Biochemist: Which surface of the target, a DsrE family protein from Ferroglobus, does this nanobody cover?

Structural biologist: It sits over two helix ends and the loops that follow them, reaching the neighbouring strands and the N-terminus. Every structure and outcome here is computed, so better and worse refer to predictions, not measured affinities.

Biochemist: The target sequence is: MAEKKLVFVLSKGLNYPDIARTTLMLAALSANLGIKTTVFCFQDGVEIMVKGALDKEEVKPGVPTIRQRLNEAIEAGVKIYVCSQTLVVRKIKEEDIIDEVEVAGAATFIYLALEADKVICIG

The starting nanobody, numbered sequentially rather than by an antibody scheme, is: QVQLQESGGGLVQPGGSLRLSCAASGFTSSIVQMRWYRQAPGEEREFVAFIVLKGGFTNYADSVKGRFTISRDNGKNTLYLQMNSLKPEDTAVYFCVATDRKGRDSWGQGTQVTVSS

Predicted complex (target, then binder):
């Protein structure tokens, strides 16, 4: 039986926190079910992976934070990429990205999508 | 760098049991998840079981559920696969895999399990 693979696209961050939280939560759940799981970040999804970016997040009682959902995905072994083109466009240095993610180009995303059983976009 | 060494494979009769071990060394503090895979000759590699190291959450392939148990030694970086009620279909090379906080996989060299004849 072939291993199942899912790719989640994350293009939203602090400006649409429900979308970011749901994407990361489903990715963590996917990985915890034994599915090889990738999150590929574009645009605002890259910015939440910048060191210190989630320090600005408003904490509301009873509502999980993006930081919490990201940590759950990392602890589940989700592979997380950030788009190199977004780094260039938004003048984000690679060294300012958290250690748990990897920088990759759009070609990598296309090959991941072709190999995946499904590509999932929330929002 | 994480290095993985499997052991405990061998020849066993149908209905028998084996316990595989996987010893992890190197930068083991970065490991967040461990898995067992298997591969029979001429077949694609197949997921068997996994464990999330924090909290101990586990899951299994349907083909082994109820017969195999994944576990780990909290005081040591050793992963186990207890295989009961073995069938000829379980014959394969079994691989231990560790996934780190960057989602990178490290693979062991594999250990052979042969059930019957």
């Amino acid at each position: 039986m072939a291993e199942k693979k899912l790719v989640f696209v994350l293009s939203k961050g602090l400006n649409y926190p429900d979308i970011a939280r749901t994407t990361l939560m489903l990715a963590a759940l996917s990985a915890n079910l034994g599915i090889k799981t990738t999150v590929f970040c574009f645009q605002d999804g890259v910015e939440i992976m910048v060191k210190g970016a989630l320090d600005k997040e408003e904490v509301k009682p009873g509502v999980p934070t993006i930081r919490q959902r990201l940590n759950e995905a990392i602890e589940a072994g989700v592979k997380i990429y950030v788009c190199s083109q977004t780094l260039v466009v938004r003048k984000i240095k690679e060294e300012d990205i958290i250690d748990e993610v990897e920088v990759a180009g759009a070609a990598t995303f296309i090959y991941l999508a072709l190999e995946a059983d499904k590509v999932i976009c929330i929002g | 760098q994480v290095q993985l060494q499997e052991s405990g494979g061998g020849l066993v009769q149908p209905g028998g049991s084996l316990r595989l071990s996987c010893a992890a060394s190197g930068f083991t503090s970065s490991i967040v998840q461990m898995r067992w895979y298997r591969q029979a000759p001429g077949e694609e590699r197949e997921f068997v079981a996994f464990i999330v190291l924090k909290g101990g959450f586990t899951n299994y392939a349907d083909s082994v559920k109820g017969r195999f148990t994944i576990s780990r030694d909290n005081g040591k970086n050793t992963l186990y696969l207890q295989m009961n009620s073995l069938k000829p279909e379980d014959t394969a090379v079994y691989f231990c895999v560790a996934t780190d906080r960057k989602g990178r996989d490290s693979w062991g060299q594999g250990t052979q399990v042969t059930v019957s004849s």

What does methionine in place of its Phe50, in CDR2, do?

Structural biologist: It ranks better and becomes the current lead. Phenylalanine packs against target Asn32, Leu33 and Gly34, methionine against Asn32 alone. The flexible chain may let its neighbours settle, since binder Lys54 gains a salt bridge to target Glu75, although binder Arg101 loses its own.

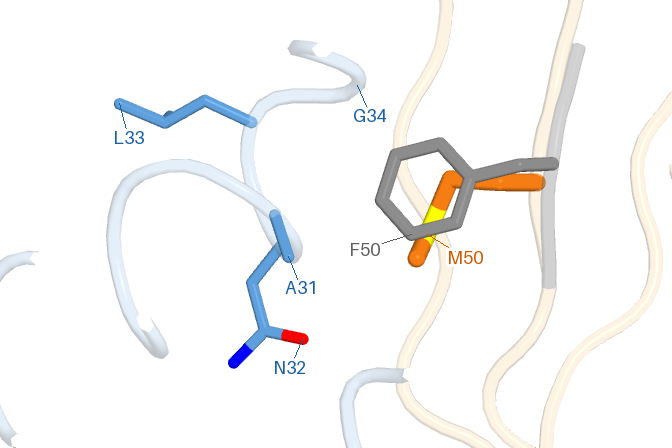
Methionine in place of Phe50 near target Ala31 to Gly34, with the old side chain gray, the new orange and the target blue. Dashes in these pictures mark polar contacts in a single prediction; a bond that most other predictions lack is treated as absent in the text.

Biochemist: And arginine in place of Asn59, also in CDR2?

Structural biologist: That is expected to hurt, so the lead stays. Asparagine hydrogen-bonds to the backbone of target Asn32 and Leu33. Arginine may be too long for that, though the variant has no reliable pose to check.

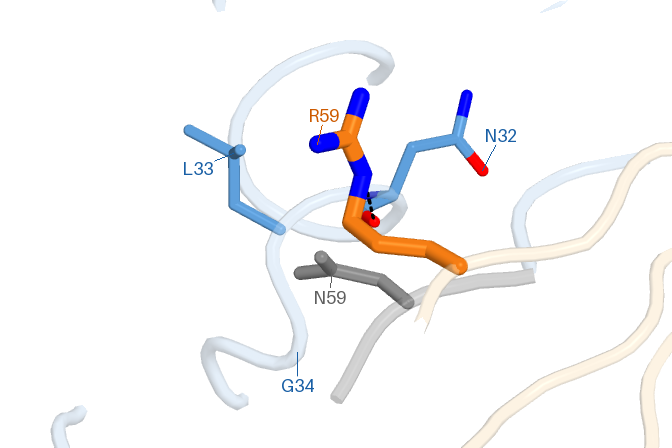
Arginine in place of Asn59, near target Asn32, Leu33 and Gly34.

Biochemist: What about phenylalanine in place of Gln33, methionine in place of Asn59 and tryptophan in place of Asp105?

Structural biologist: The combination ranks far worse and is dropped, its docking uncertain. It removes side chains that bond to the backbone of target Asn32, Leu33 and Ala76, plus Asp105's salt bridge to target Lys36. No single mutation can be blamed.

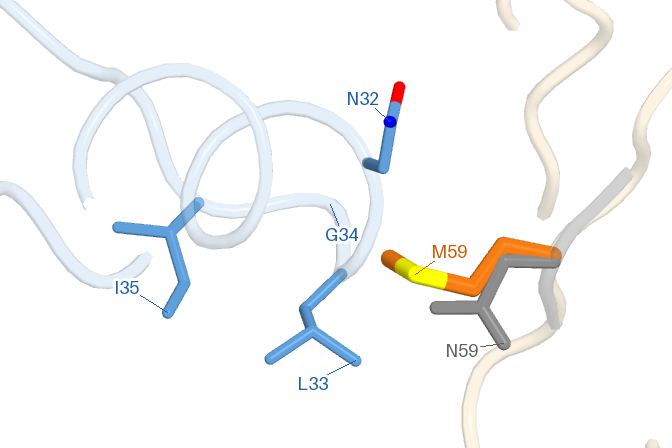
Methionine in place of Asn59, overlaid on the earlier pose near target Asn32 to Ile35.

Biochemist: Suppose CDR3 has lysine in place of Arg101?

Structural biologist: It ranks worse and is set aside. Arginine packs on target Ile74 and pairs with target Glu100. Lysine keeps the charge but yields no dependable pose, suggesting that arginine's reach or flat guanidinium matters.

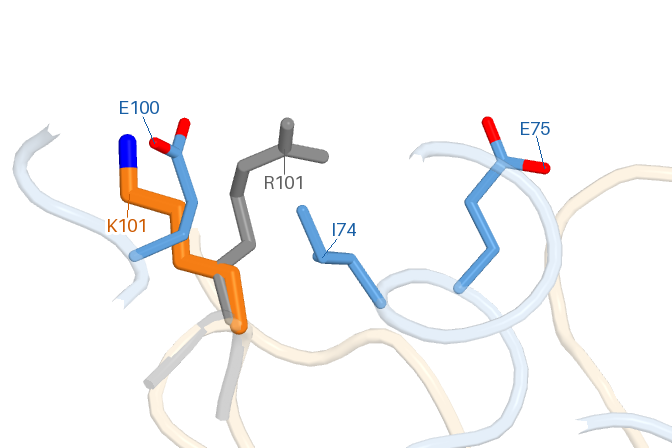
Lysine in place of Arg101, near target Ile74, Glu75 and Glu100.

Biochemist: How does a round with asparagine in place of Gln33, phenylalanine in place of Met50 and lysine in place of Arg104 fare?

Structural biologist: It is predicted to be very damaging, and the lead stands. Asparagine may fall short of target Ala76's backbone, and phenylalanine undoes the earlier gain, while Arg104 only grazes target Lys79. The variant's placement is too uncertain to say more.

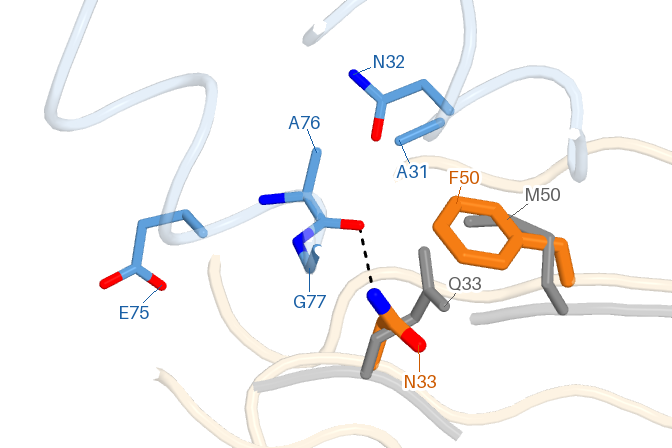
Phenylalanine in place of Met50 and asparagine in place of Gln33, near target Ala31, Asn32 and Glu75 to Gly77.

Biochemist: And isoleucine in place of Thr99, in CDR3?

Structural biologist: That is expected to help, and we carry it forward. Both pack on target Gly77, whose lack of a side chain plausibly leaves room for a larger, nonpolar partner. Binder Arg35 gains a bond to target Ala31's backbone, while binder Asn59 loses touch with target Leu33.

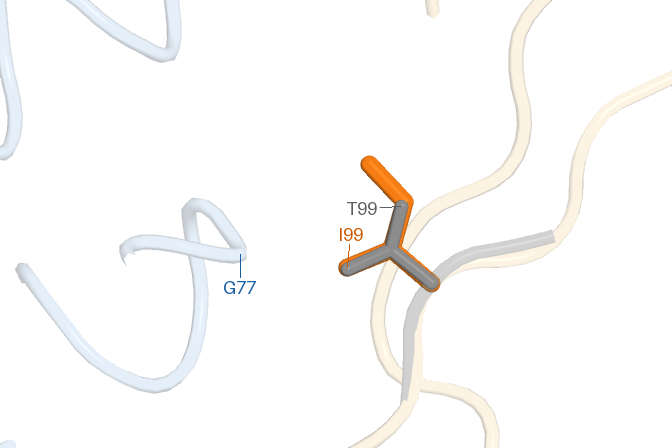
Isoleucine in place of Thr99, beside target Gly77.

Biochemist: What of asparagine in place of Val32, valine in place of Arg35 and aspartate in place of Val52?

Structural biologist: Together they rank far worse and are discarded. Both original valines lie by target Glu75, which could repel an aspartate, and valine cannot make Arg35's bond to target Ala31. Without a credible pose, these remain guesses.

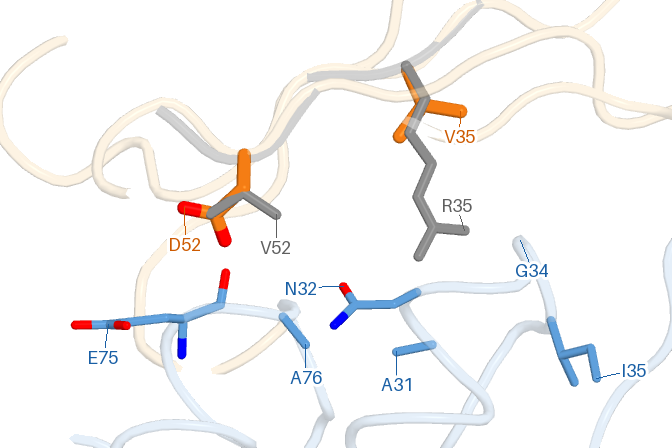
Valine in place of Arg35 and aspartate in place of Val52, overlaid on the earlier pose near target Ala31, Asn32, Gly34 and Glu75.

Biochemist: Leucine in place of Gly103, in CDR3?

Structural biologist: This is expected to hurt badly, so glycine stays. It just brushes target Gly77, Val78 and Lys79. Leucine gives no trustworthy pose, perhaps because it crowds that stretch or restricts the loop's bend.

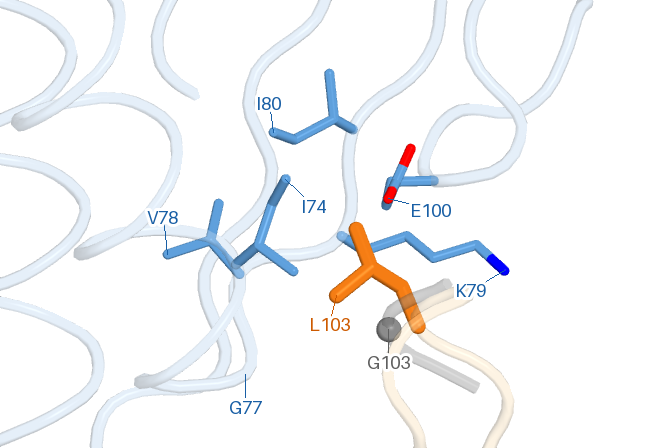
Leucine in place of Gly103, near target Gly77, Val78 and Lys79.

Biochemist: What happens with leucine in place of Phe57, in CDR2?

Structural biologist: It is predicted to be advantageous and joins the lead. Leucine packs on target Asn32 as phenylalanine does, so the ring seems unnecessary. Binder Asn59 regains its packing on target Leu33, though binder Glu46 loses a bond to target Met1.

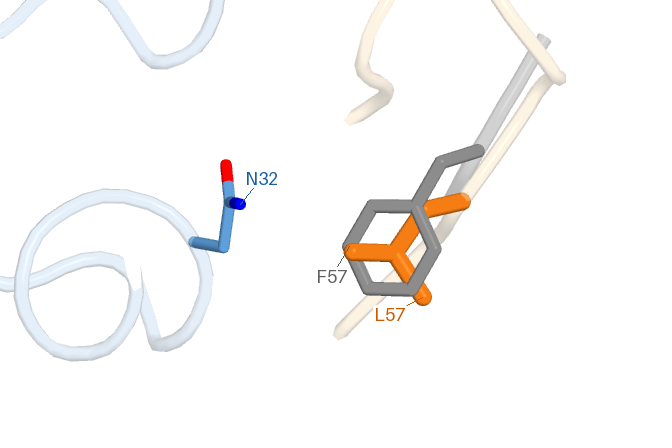
Leucine in place of Phe57, beside target Asn32.

Biochemist: And proline in place of Gln33, in CDR1?

Structural biologist: Proline ranks far worse and is left behind. Glutamine hydrogen-bonds to target Asn32 and the backbone of target Ala76, bridging the two helices. Proline's side chain can make neither bond, which may explain why no convincing pose emerges.

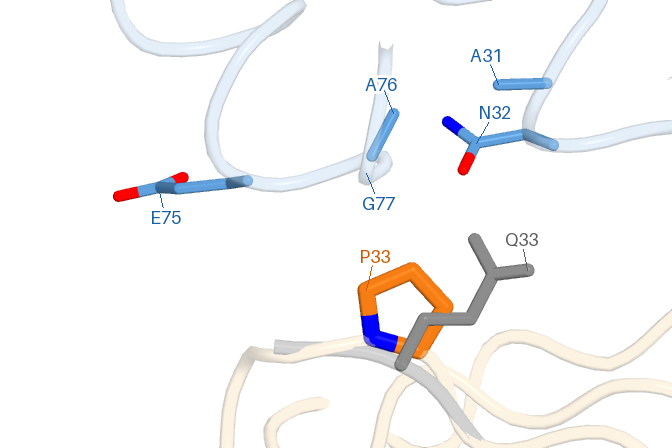
Proline in place of Gln33, overlaid on the earlier pose near target Asn32 and Ala76.

Biochemist: How about glycine in place of Val52, asparagine in place of Gly55 and arginine in place of Lys102?

Structural biologist: The set ranks better and is now the current lead. Arg102 keeps the backbone bond to target Lys79 and adds a bond to target Asp99's backbone. Neither Gly52 nor Asn55 touches the target steadily, but binder Lys54 now packs on target Glu75. This round cannot divide the credit.

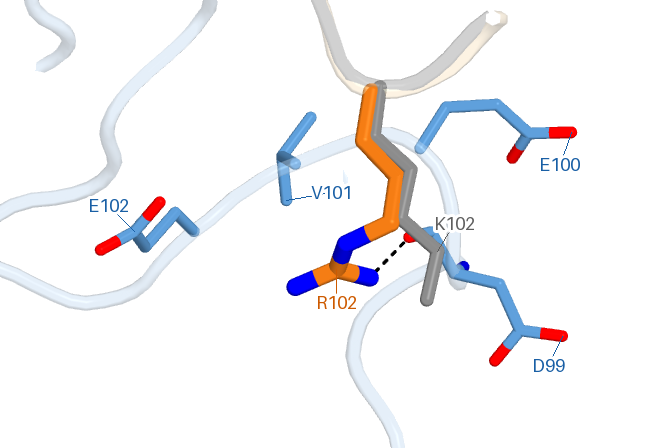
Arginine in place of Lys102, near target Asp99 to Glu102.

Biochemist: What does arginine in place of Gln33 do?

Structural biologist: It is predicted to be severely damaging, so we keep glutamine. Arginine still bonds to target Asn32 but merely packs on target Ala76, losing the backbone bond. Binder Arg35 and Phe47 also lose packing, as though the longer chain disturbs the fit.

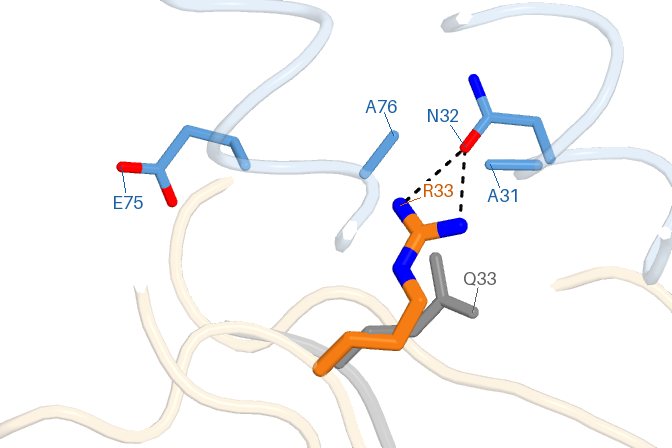
Arginine in place of Gln33, near target Ala31, Asn32, Glu75 and Ala76.

Biochemist: And tyrosine in place of Arg35, glutamate in place of Asp100 and tyrosine in place of Gly103?

Structural biologist: These rank far worse, with no secure pose, and none is kept. Asp100 hardly meets target Gly77. Losing Arg35's bond to target Ala31 and adding bulk at binder position 103 are likelier causes, though neither is isolated.

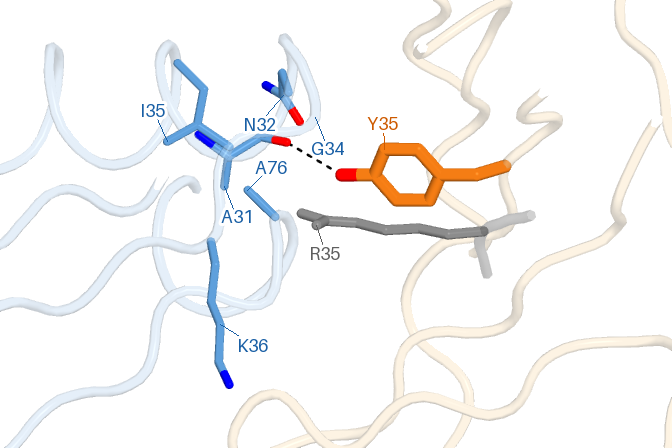
Tyrosine in place of Arg35, near target Ala31 and Gly34 to Lys36.

Biochemist: What if we put valine back in place of Gly52?

Structural biologist: The reversal ranks worse, so glycine remains and appears to have contributed to the earlier gain. Valine only skims target Asn32 and Glu75, and glycine makes no steady contact, so the contacts don't explain it.

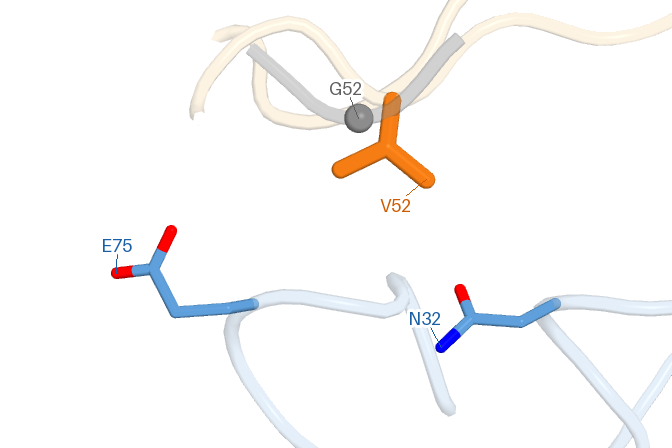
Valine in place of Gly52, near target Asn32 and Glu75.

Biochemist: Leucine in place of Arg35, in CDR1?

Structural biologist: That is expected to hurt and is not adopted. Arginine bonds to target Ala31's backbone and packs on target Gly34, whereas leucine makes no lasting contact. Carbonyls exposed at a helix end probably suit a long, positive hydrogen-bond donor.

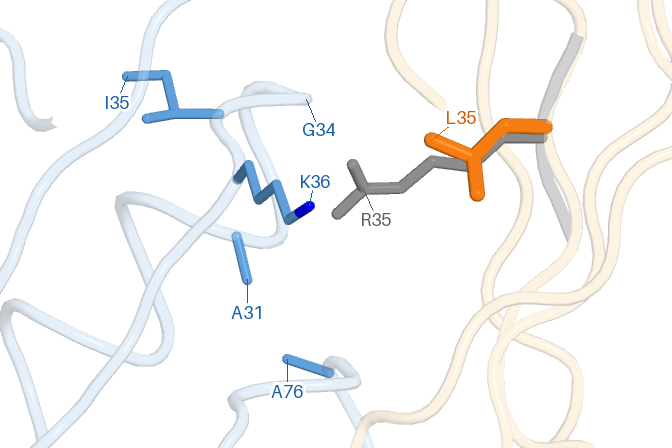
Leucine in place of Arg35, near target Ala31 and Gly34 to Lys36.

Biochemist: What about valine in place of Met50, lysine in place of Arg102 and lysine in place of Arg104?

Structural biologist: The trio is predicted to be advantageous and takes the lead. Val50 packs on target Gly34 rather than Asn32, Lys102 gives up the bond to target Asp99, and Lys104 has no steady contact. Binder Gln33 and Arg35 gain bonds to the backbone of target Ala31 and Ile35 respectively, and binder Asn55 bonds to target Asn32 as Gln33 lets go. A closer fit is plausible, but no mutation earns sole credit.

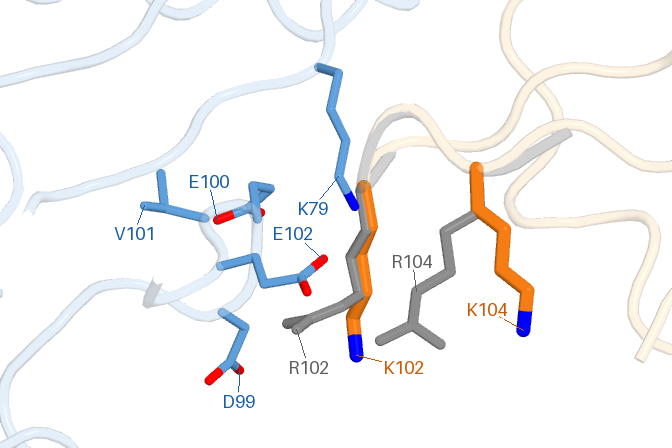
Lysine in place of both Arg102 and Arg104, near target Lys79 and Asp99 to Glu102.

Biochemist: And arginine in place of Gln33, aspartate in place of Lys102 and glutamate in place of Asp105?

Structural biologist: This ranks far worse, leaving the lead unchanged. No firm pose emerges. Arg33 already fares badly alone, aspartate could be repelled by target Glu100, and glutamate may strain the salt bridge to target Lys36.

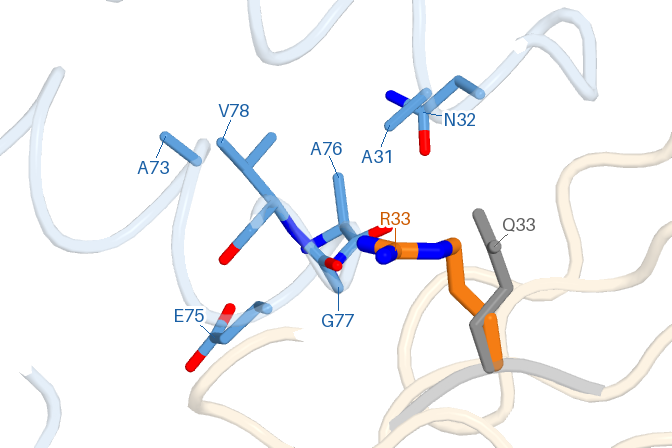
Arginine in place of Gln33, overlaid on the earlier pose near target Ala31, Asn32 and Ala76.

Biochemist: Which design comes out best overall?

Structural biologist: The one carrying Val50, Gly52, Asn55, Leu57, Ile99 and Lys104. It ranks far better than the start, with a confidently predicted interface.

Its sequence is: QVQLQESGGGLVQPGGSLRLSCAASGFTSSIVQMRWYRQAPGEEREFVAVIGLKNGLTNYADSVKGRFTISRDNGKNTLYLQMNSLKPEDTAVYFCVAIDRKGKDSWGQGTQVTVSS

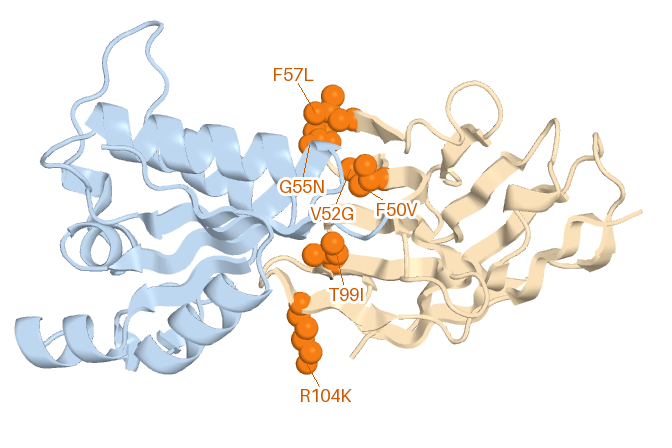
The final complex, with the target pale blue, the binder pale orange and side chains that differ from the start as orange spheres.

Biochemist: So what does this target want from a binder?

Structural biologist: The predictions favor hydrogen bonds to its exposed backbone, from binder Gln33 to target Ala31 and Ala76, binder Arg35 to target Ala31, Gly34 and Ile35, and binder Asn59 to target Leu33. They favor aliphatic side chains at binder positions 50, 57 and 99, against target Gly34, Asn32 and Gly77, and arginine at 101 facing target Ile74 and Glu100. The best design also keeps a positive residue at 102 beside target Glu100, and Asp105 paired with target Lys36, though neither is tested alone. They disfavor replacing Gln33 or Arg35, lengthening Asn59, restoring aromatic rings at 50 or 57, and adding bulk at the binder's Gly52 or Gly103.